# Designing a minibinder for a Bifidobacterium imperatoris tail fiber protein

The target is a tail fiber protein from Bifidobacterium imperatoris.

Target sequence: MGARPHTLRDSLTQSSVSFTGPYAMNVRLMRIGRIVIAVGQPSPSSSYVTGELKATEKIPEGYRPAINGAILFVSNNGGAVGSWYIDSDGSITIRGKADKGYFQTCTGSWLTA

Starting binder sequence: SREREREKRRLERELKRLQRKLKRLMRQLEDFAAGFARALLAGDASDEDIREYFRQDEKLAKKGIKQYDKVFRVHRELEEVERQ

Folding the sequences together gives this model.
Amino acid sequence: MGARPHTLRDSLTQSSVSFTGPYAMNVRLMRIGRIVIAVGQPSPSSSYVTGELKATEKIPEGYRPAINGAILFVSNNGGAVGSWYIDSDGSITIRGKADKGYFQTCTGSWLTA
Amino acid sequence: SREREREKRRLERELKRLQRKLKRLMRQLEDFAAGFARALLAGDASDEDIREYFRQDEKLAKKGIKQYDKVFRVHRELEEVERQ
């Protein structure tokens, strides 16, 4: 039974949350132990961003990265891709351009505290 | 003008090529994350497995950011040409 950094109970613990992120994008986060994996759902995007912009939305508590600078890629059906830089306080900094569109997906993962 | 139209078509072709590469990277990231989630839920992910996942995920994400920057640059160039 050697010592593992994650106990069996920690590795079996799972939860999820859905929230509305920037641009009304629905995001589902799955947490398994200390690991968070984003699972995108199609949703409309409402605007473009050029450069970097601090969002008013935050990643929900319990799902925030332990270390600043986690990355979540986001895209729409038009092929535009953006990224959200996520800090440990849940802050989201949007970099890049996300067109209005249908079908949006996201991908990213990080470790929580 | 003709010169402007040639540049627009060149940029459109480049944009499509870069977007296809970006979509492939996004699919790689998505497939990689889904496979890891299944492994975690089904069995014992060791600390080393988790560290390796994040090492590879960071590598792919960096490639994605670089590819996105190329797409963004060409998109802005195309917008400038179209404004003329």

All structures and binding verdicts here are computed predictions about the interface, untested by experiment.

## E30K + D57Q

What happens when each of the binder's helices gives up an acidic residue?

E30K + D57Q is expected to be a stronger binder than the start and becomes the incumbent. The starting design has no reliable placement on the target. Now K30, on helix 1, hydrogen-bonds to target T105 and rests against T107, while Q57, on helix 2, grazes target G108 and S109. Shedding negative charge may suit this uncharged patch, but either replacement could be responsible.

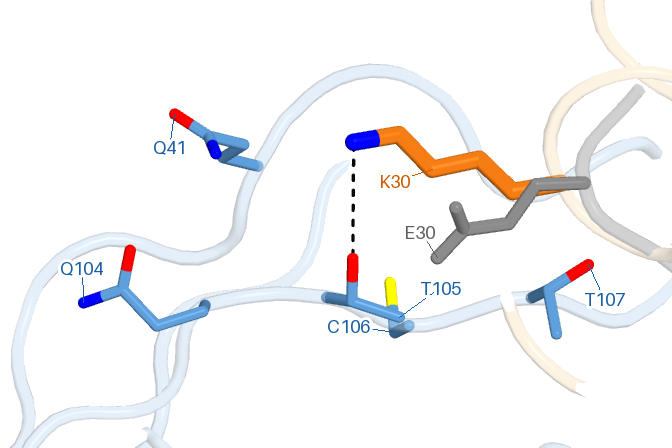
E30K near target T105 and T107, with the old side chain gray, the new one orange and target residues blue. The close-ups each come from a single predicted structure, whose polar contacts are dashed; the text goes by what most predictions agree on, which may be fewer bonds.

## F36H + F54Y

How do more polar rings compare with two binder phenylalanines?

With F36H + F54Y, a far weaker binder is expected. In the incumbent, F36 lies against target I35, and F54 against target I35, S109, W110 and L111. The candidate cannot be placed with confidence. Polar groups may be costly to bury on this largely nonpolar surface.

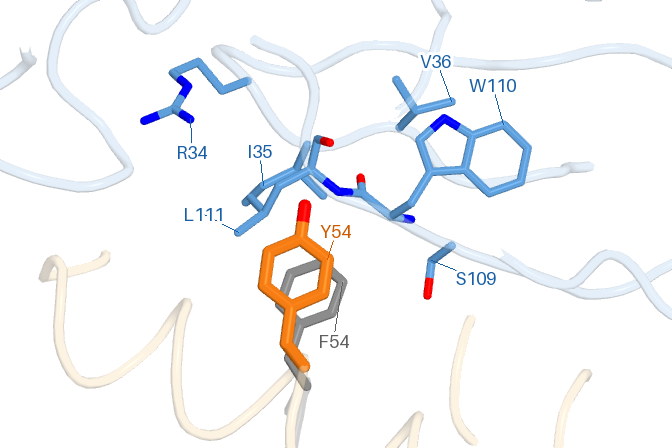
F54Y, overlaid on the incumbent's pose, beside target I35, S109, W110 and L111.

## F36I + R51A

What comes of a branched side chain at binder position 36 and a short one at 51?

The prediction for F36I + R51A is a weaker binder, so the incumbent stays. Binder F36 touches target I35, whereas binder R51 has no lasting contact, and the candidate finds no convincing position. Isoleucine may fit poorly, or arginine may help indirectly.

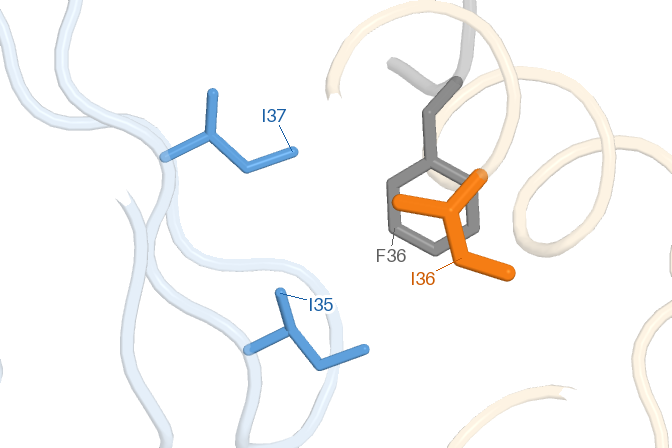
F36I beside target I35 and I37.

## A37L

Does enlarging the binder's alanine at position 37 matter?

A37L is expected to make a stronger binder and is carried forward. Alanine only brushes target M30 and I37, while leucine sits against that isoleucine, probably filling nonpolar space. Farther along helix 1, binder K23 gains contact with target G79, and binder M26 with target V81.

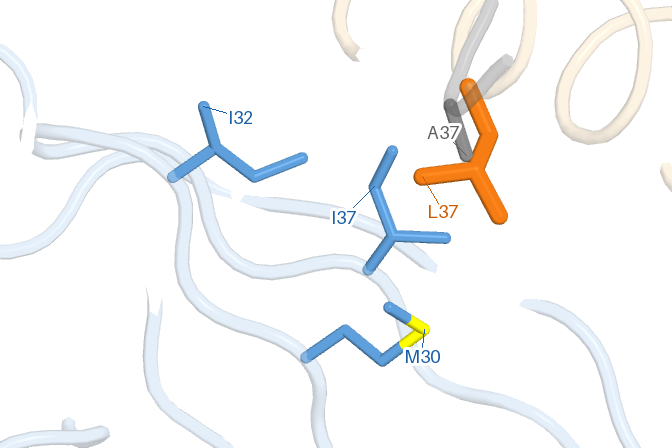
A37L among target M30, I32 and I37.

## F36M

How does a flexible methionine compare with the ring at binder position 36?

F36M leaves predicted binding about the same, and the incumbent keeps F36. The ring meets target I35 and I37, while methionine only skims I37. The recently gained contacts of binder K23 and M26 disappear, but binder Q57 hydrogen-bonds to target S109, perhaps compensating. An aromatic ring appears not to be essential here.

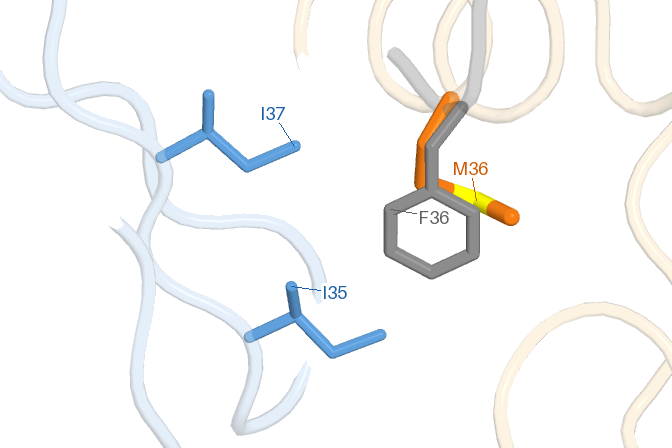
F36M next to target I35 and I37.

## L37Y + F54V

What if the binder gains a ring at 37 and gives one up at 54?

L37Y + F54V is expected to be a much weaker binder and is set aside. The incumbent's L37 contacts target I37, and its F54 spans target I35 and S109 through L111. No dependable arrangement emerges for the candidate. Tyrosine could be too bulky or polar, and valine too short.

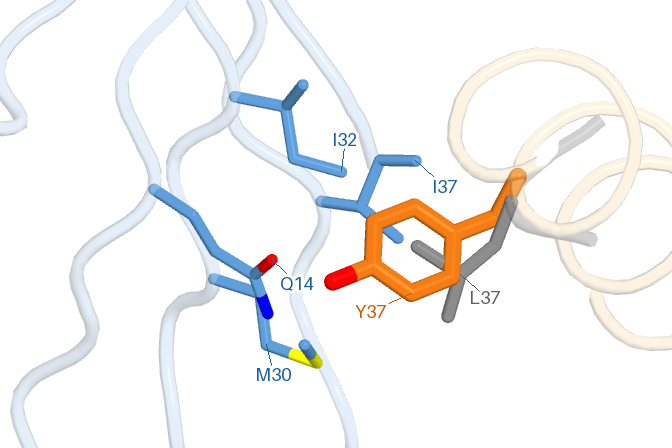
L37Y, superimposed on the incumbent's pose, near target Q14, M30, I32 and I37.

## L37E

What does a negative charge do at binder position 37?

A far weaker binder is predicted for L37E, so leucine stays. Leucine leans on target I37, but with glutamate the binder has no trustworthy placement. The likely cause is the cost of stripping water from a carboxylate beside nonpolar side chains.

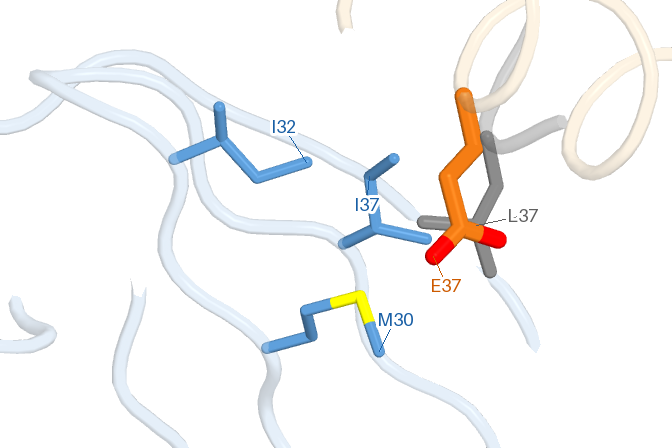
L37E with target M30, I32 and I37.

## I50L

How much changes when the binder's I50 becomes its isomer, leucine?

I50L is expected to be a far weaker binder and is not kept. Isoleucine, on helix 2, touches target I35, while the leucine candidate cannot be positioned reliably. The branch point moves, but the contacts do not explain so large an effect.

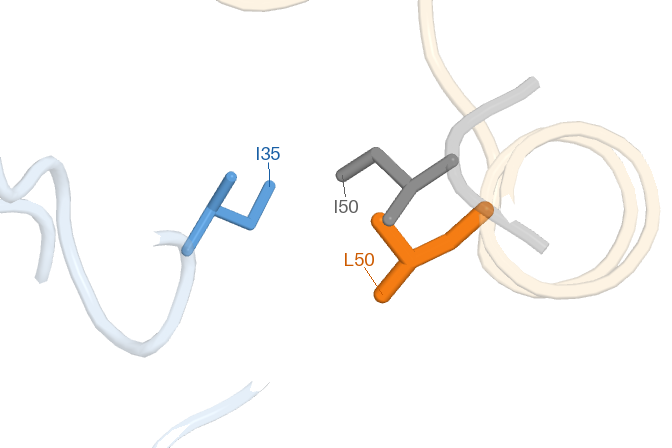
I50L beside target I35.

## Y68L

What follows from exchanging the binder's Y68 for leucine?

Y68L becomes the incumbent, as it is expected to be a stronger binder. Tyrosine, on helix 2, contacts target V81, R95 and G96 and hydrogen-bonds to the G96 backbone. Leucine instead settles against target V81 and G82. A compact nonpolar fit may be worth more here than that hydrogen bond.

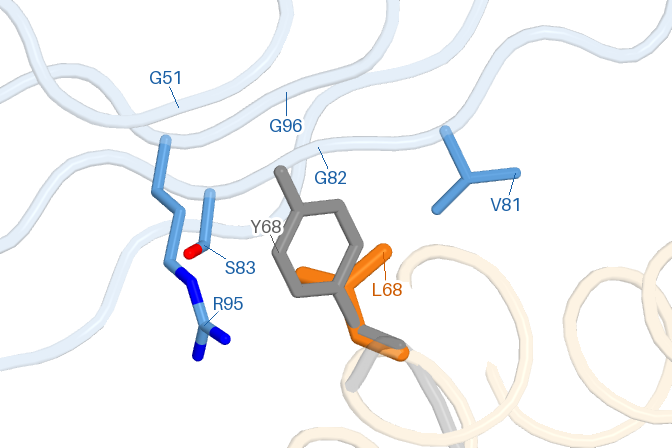
Y68L near target V81, G82, R95 and G96.

## F36D + F72L

How does the binder fare with aspartate at 36 and leucine at 72?

Predicted binding is far weaker for F36D + F72L, and the incumbent stands. Binder F36 meets target I35 and I37, but D36 holds no steady contact. Binder L72 keeps the ring's contact with target G96 and loses R95.

Binder L37 also leaves target M30, and binder L40 leaves target I32 and I35. New hydrogen bonds join the backbone of binder L41 and G43 to target R9, and binder D47 to the backbone of target T7. The charge plausibly displaces this end of helix 1, though it is not tested alone.

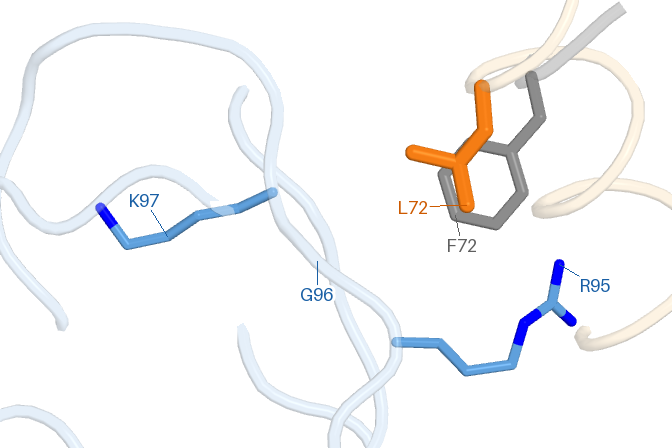
F72L beside target R95, G96 and K97.

## L37F + L68M

What if the binder's two new leucines become phenylalanine and methionine?

L37F + L68M is expected to be a weaker binder, so both leucines remain. Binder F37 adds target I32 to the existing contacts with M30 and I37. Binder M68 keeps target G82 but trades V81 for F73 and S83, and binder F72 reaches target Y48. These broader contacts do not account for the decline.

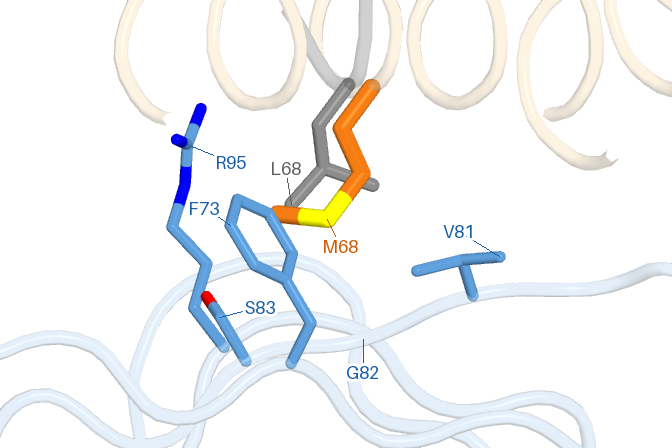
L68M among target F73, V81, G82 and S83.

## I50M

How does an unbranched side chain behave at binder position 50?

I50M is expected to bind about as well as the incumbent, which retains I50. Both side chains touch target I35. Methionine may flex into a fit that leucine cannot adopt.

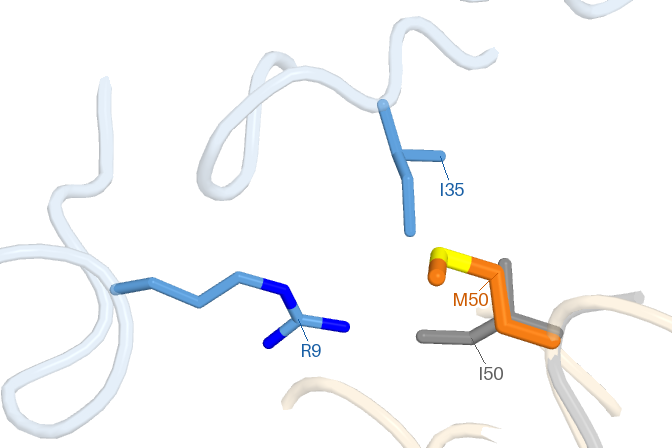
I50M near target R9 and I35.

## L40M + F54Y

What results from methionine at binder position 40 and an added hydroxyl at 54?

L40M + F54Y gives a much weaker predicted binder and is dropped. Binder M40 keeps target I32 but loses I35. Binder Y54 keeps target I35 and L111 but loses S109 and W110.

Elsewhere, binder I50, A61 and I65 lose target I35, F73 and Y85, respectively. Binder K23 gains a hydrogen bond to the target N76 backbone, while binder M26 and Q57 gain target T107 and S109. The loss of nonpolar packing may outweigh these gains. Both candidates carrying F54Y fare badly, which casts suspicion on the hydroxyl without isolating it.

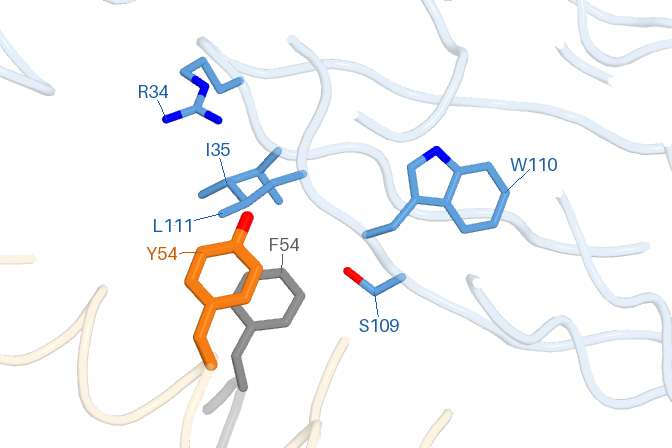
F54Y with target I35, S109, W110 and L111.

## M26I + F54W

What do isoleucine at binder position 26 and tryptophan at 54 bring?

A stronger binder is expected from M26I + F54W, which takes over as incumbent. Binder M26 contacts target F73, V74, S75 and V81, whereas I26 keeps only F73. Binder W54 meets the same target residues as phenylalanine: I35, S109, W110 and L111.

Binder K23 gains hydrogen bonds to the backbone of target N76 and G78, binder V71 reaches target K97, and binder I50 leaves target I35. The larger ring may cover its patch more fully, but the credit belongs to the pair.

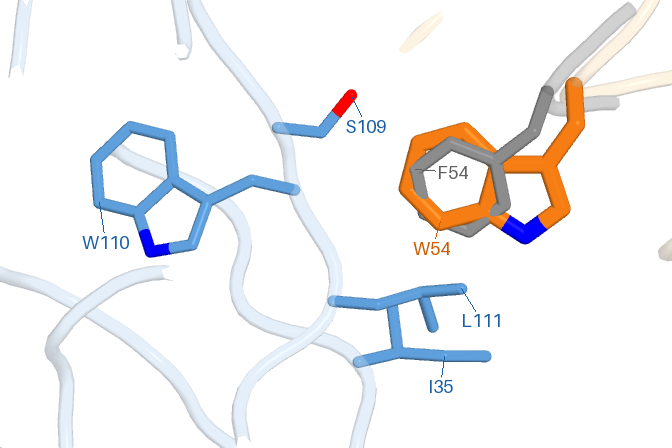
F54W against target I35, S109, W110 and L111.

## K30G + F72L

What happens with glycine at binder position 30 and leucine at 72?

K30G + F72L is expected to be a stronger binder, and both replacements are kept. Binder K30 rests on target T105 and T107, while glycine scarcely reaches T107. At binder position 72, contacts shift from target G51, R95 and G96 to R95 and K97. Smaller side chains may let the helices settle more comfortably, although the contacts give no clear reason. That F72L is tolerated here points toward F36D as the earlier liability.

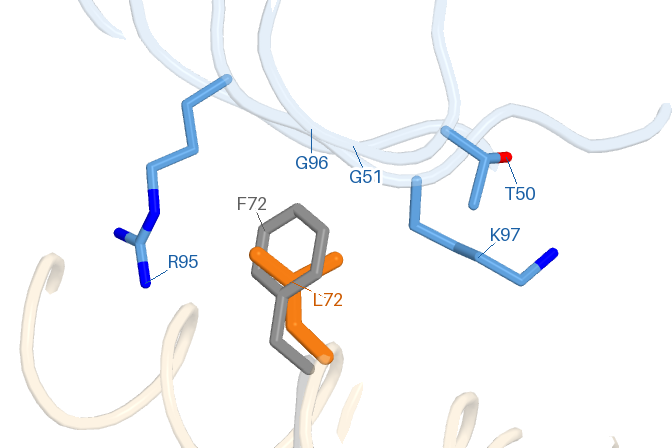
F72L near target G51, R95, G96 and K97.

## L22S + I26S

What is the effect of two serines a turn apart on the binder's helix 1?

L22S + I26S is expected to be a far weaker binder, leaving the incumbent in place. Binder L22 and I26 cover target V81 and F73, respectively, and the candidate has no credible bound position. Serines are probably too small and polar for this surface, and may also destabilize the helix.

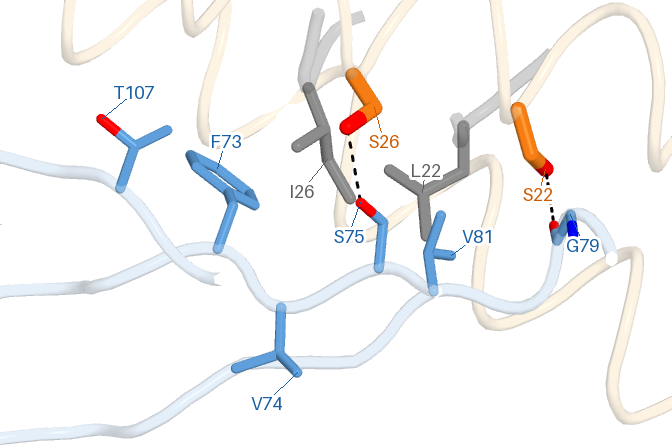
L22S + I26S near target F73, S75 and V81.

## What the target wants from a binder

The best design carries M26I + E30G + A37L + F54W + D57Q + Y68L + F72L. It has a confidently modelled interface and is expected to be a far stronger binder than the start.

Final binder sequence: SREREREKRRLERELKRLQRKLKRLIRQLGDFAAGFLRALLAGDASDEDIREYWRQQEKLAKKGIKQLDKVLRVHRELEEVERQ

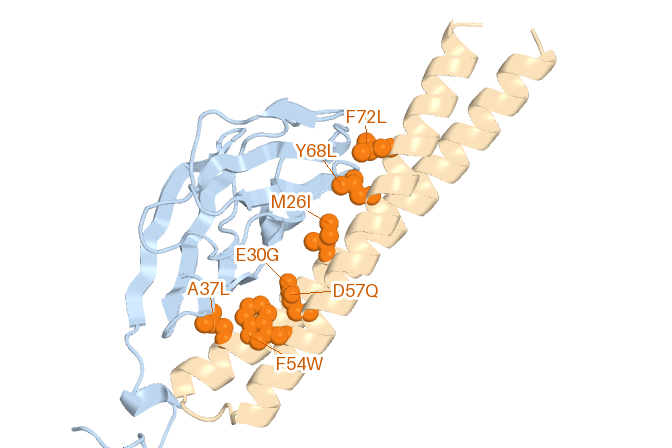
The whole final complex, with the target pale blue, the binder pale orange and side chains that differ from the start as orange spheres.

The predictions favor nonpolar cover for two regions of the target's strands. In the first, binder F36, L37, L40 and L41 cover target M30, I32, I35 and I37, while binder W54 spans target I35 and S109 through L111. The favored binder residues are phenylalanine or methionine at 36, leucine at 37, isoleucine or methionine at 50, and tryptophan or phenylalanine at 54.

In the second, binder L22, I26, L29, I65 and L68 bring aliphatic side chains to the surface around target I71, F73, V81, G82 and Y85. Nearby, binder V71, L72 and H75 lie against target K97. Binder position 30 appears to need no long side chain.

Polar contacts complete the modelled interface, though these positions are not varied. Binder Q19 hydrogen-bonds to target D99 and the G79 backbone, binder K23 to the backbone of target N76 and G78, and binder Y53 to target S109. Binder D69 forms a salt bridge with target R95.

In the binder, the predictions argue most directly against glutamate at 37 and leucine at 50. Paired replacements also suggest avoiding aspartate, histidine or isoleucine at 36, aromatic rings at 37, tyrosine or valine at 54, and serines at 22 and 26.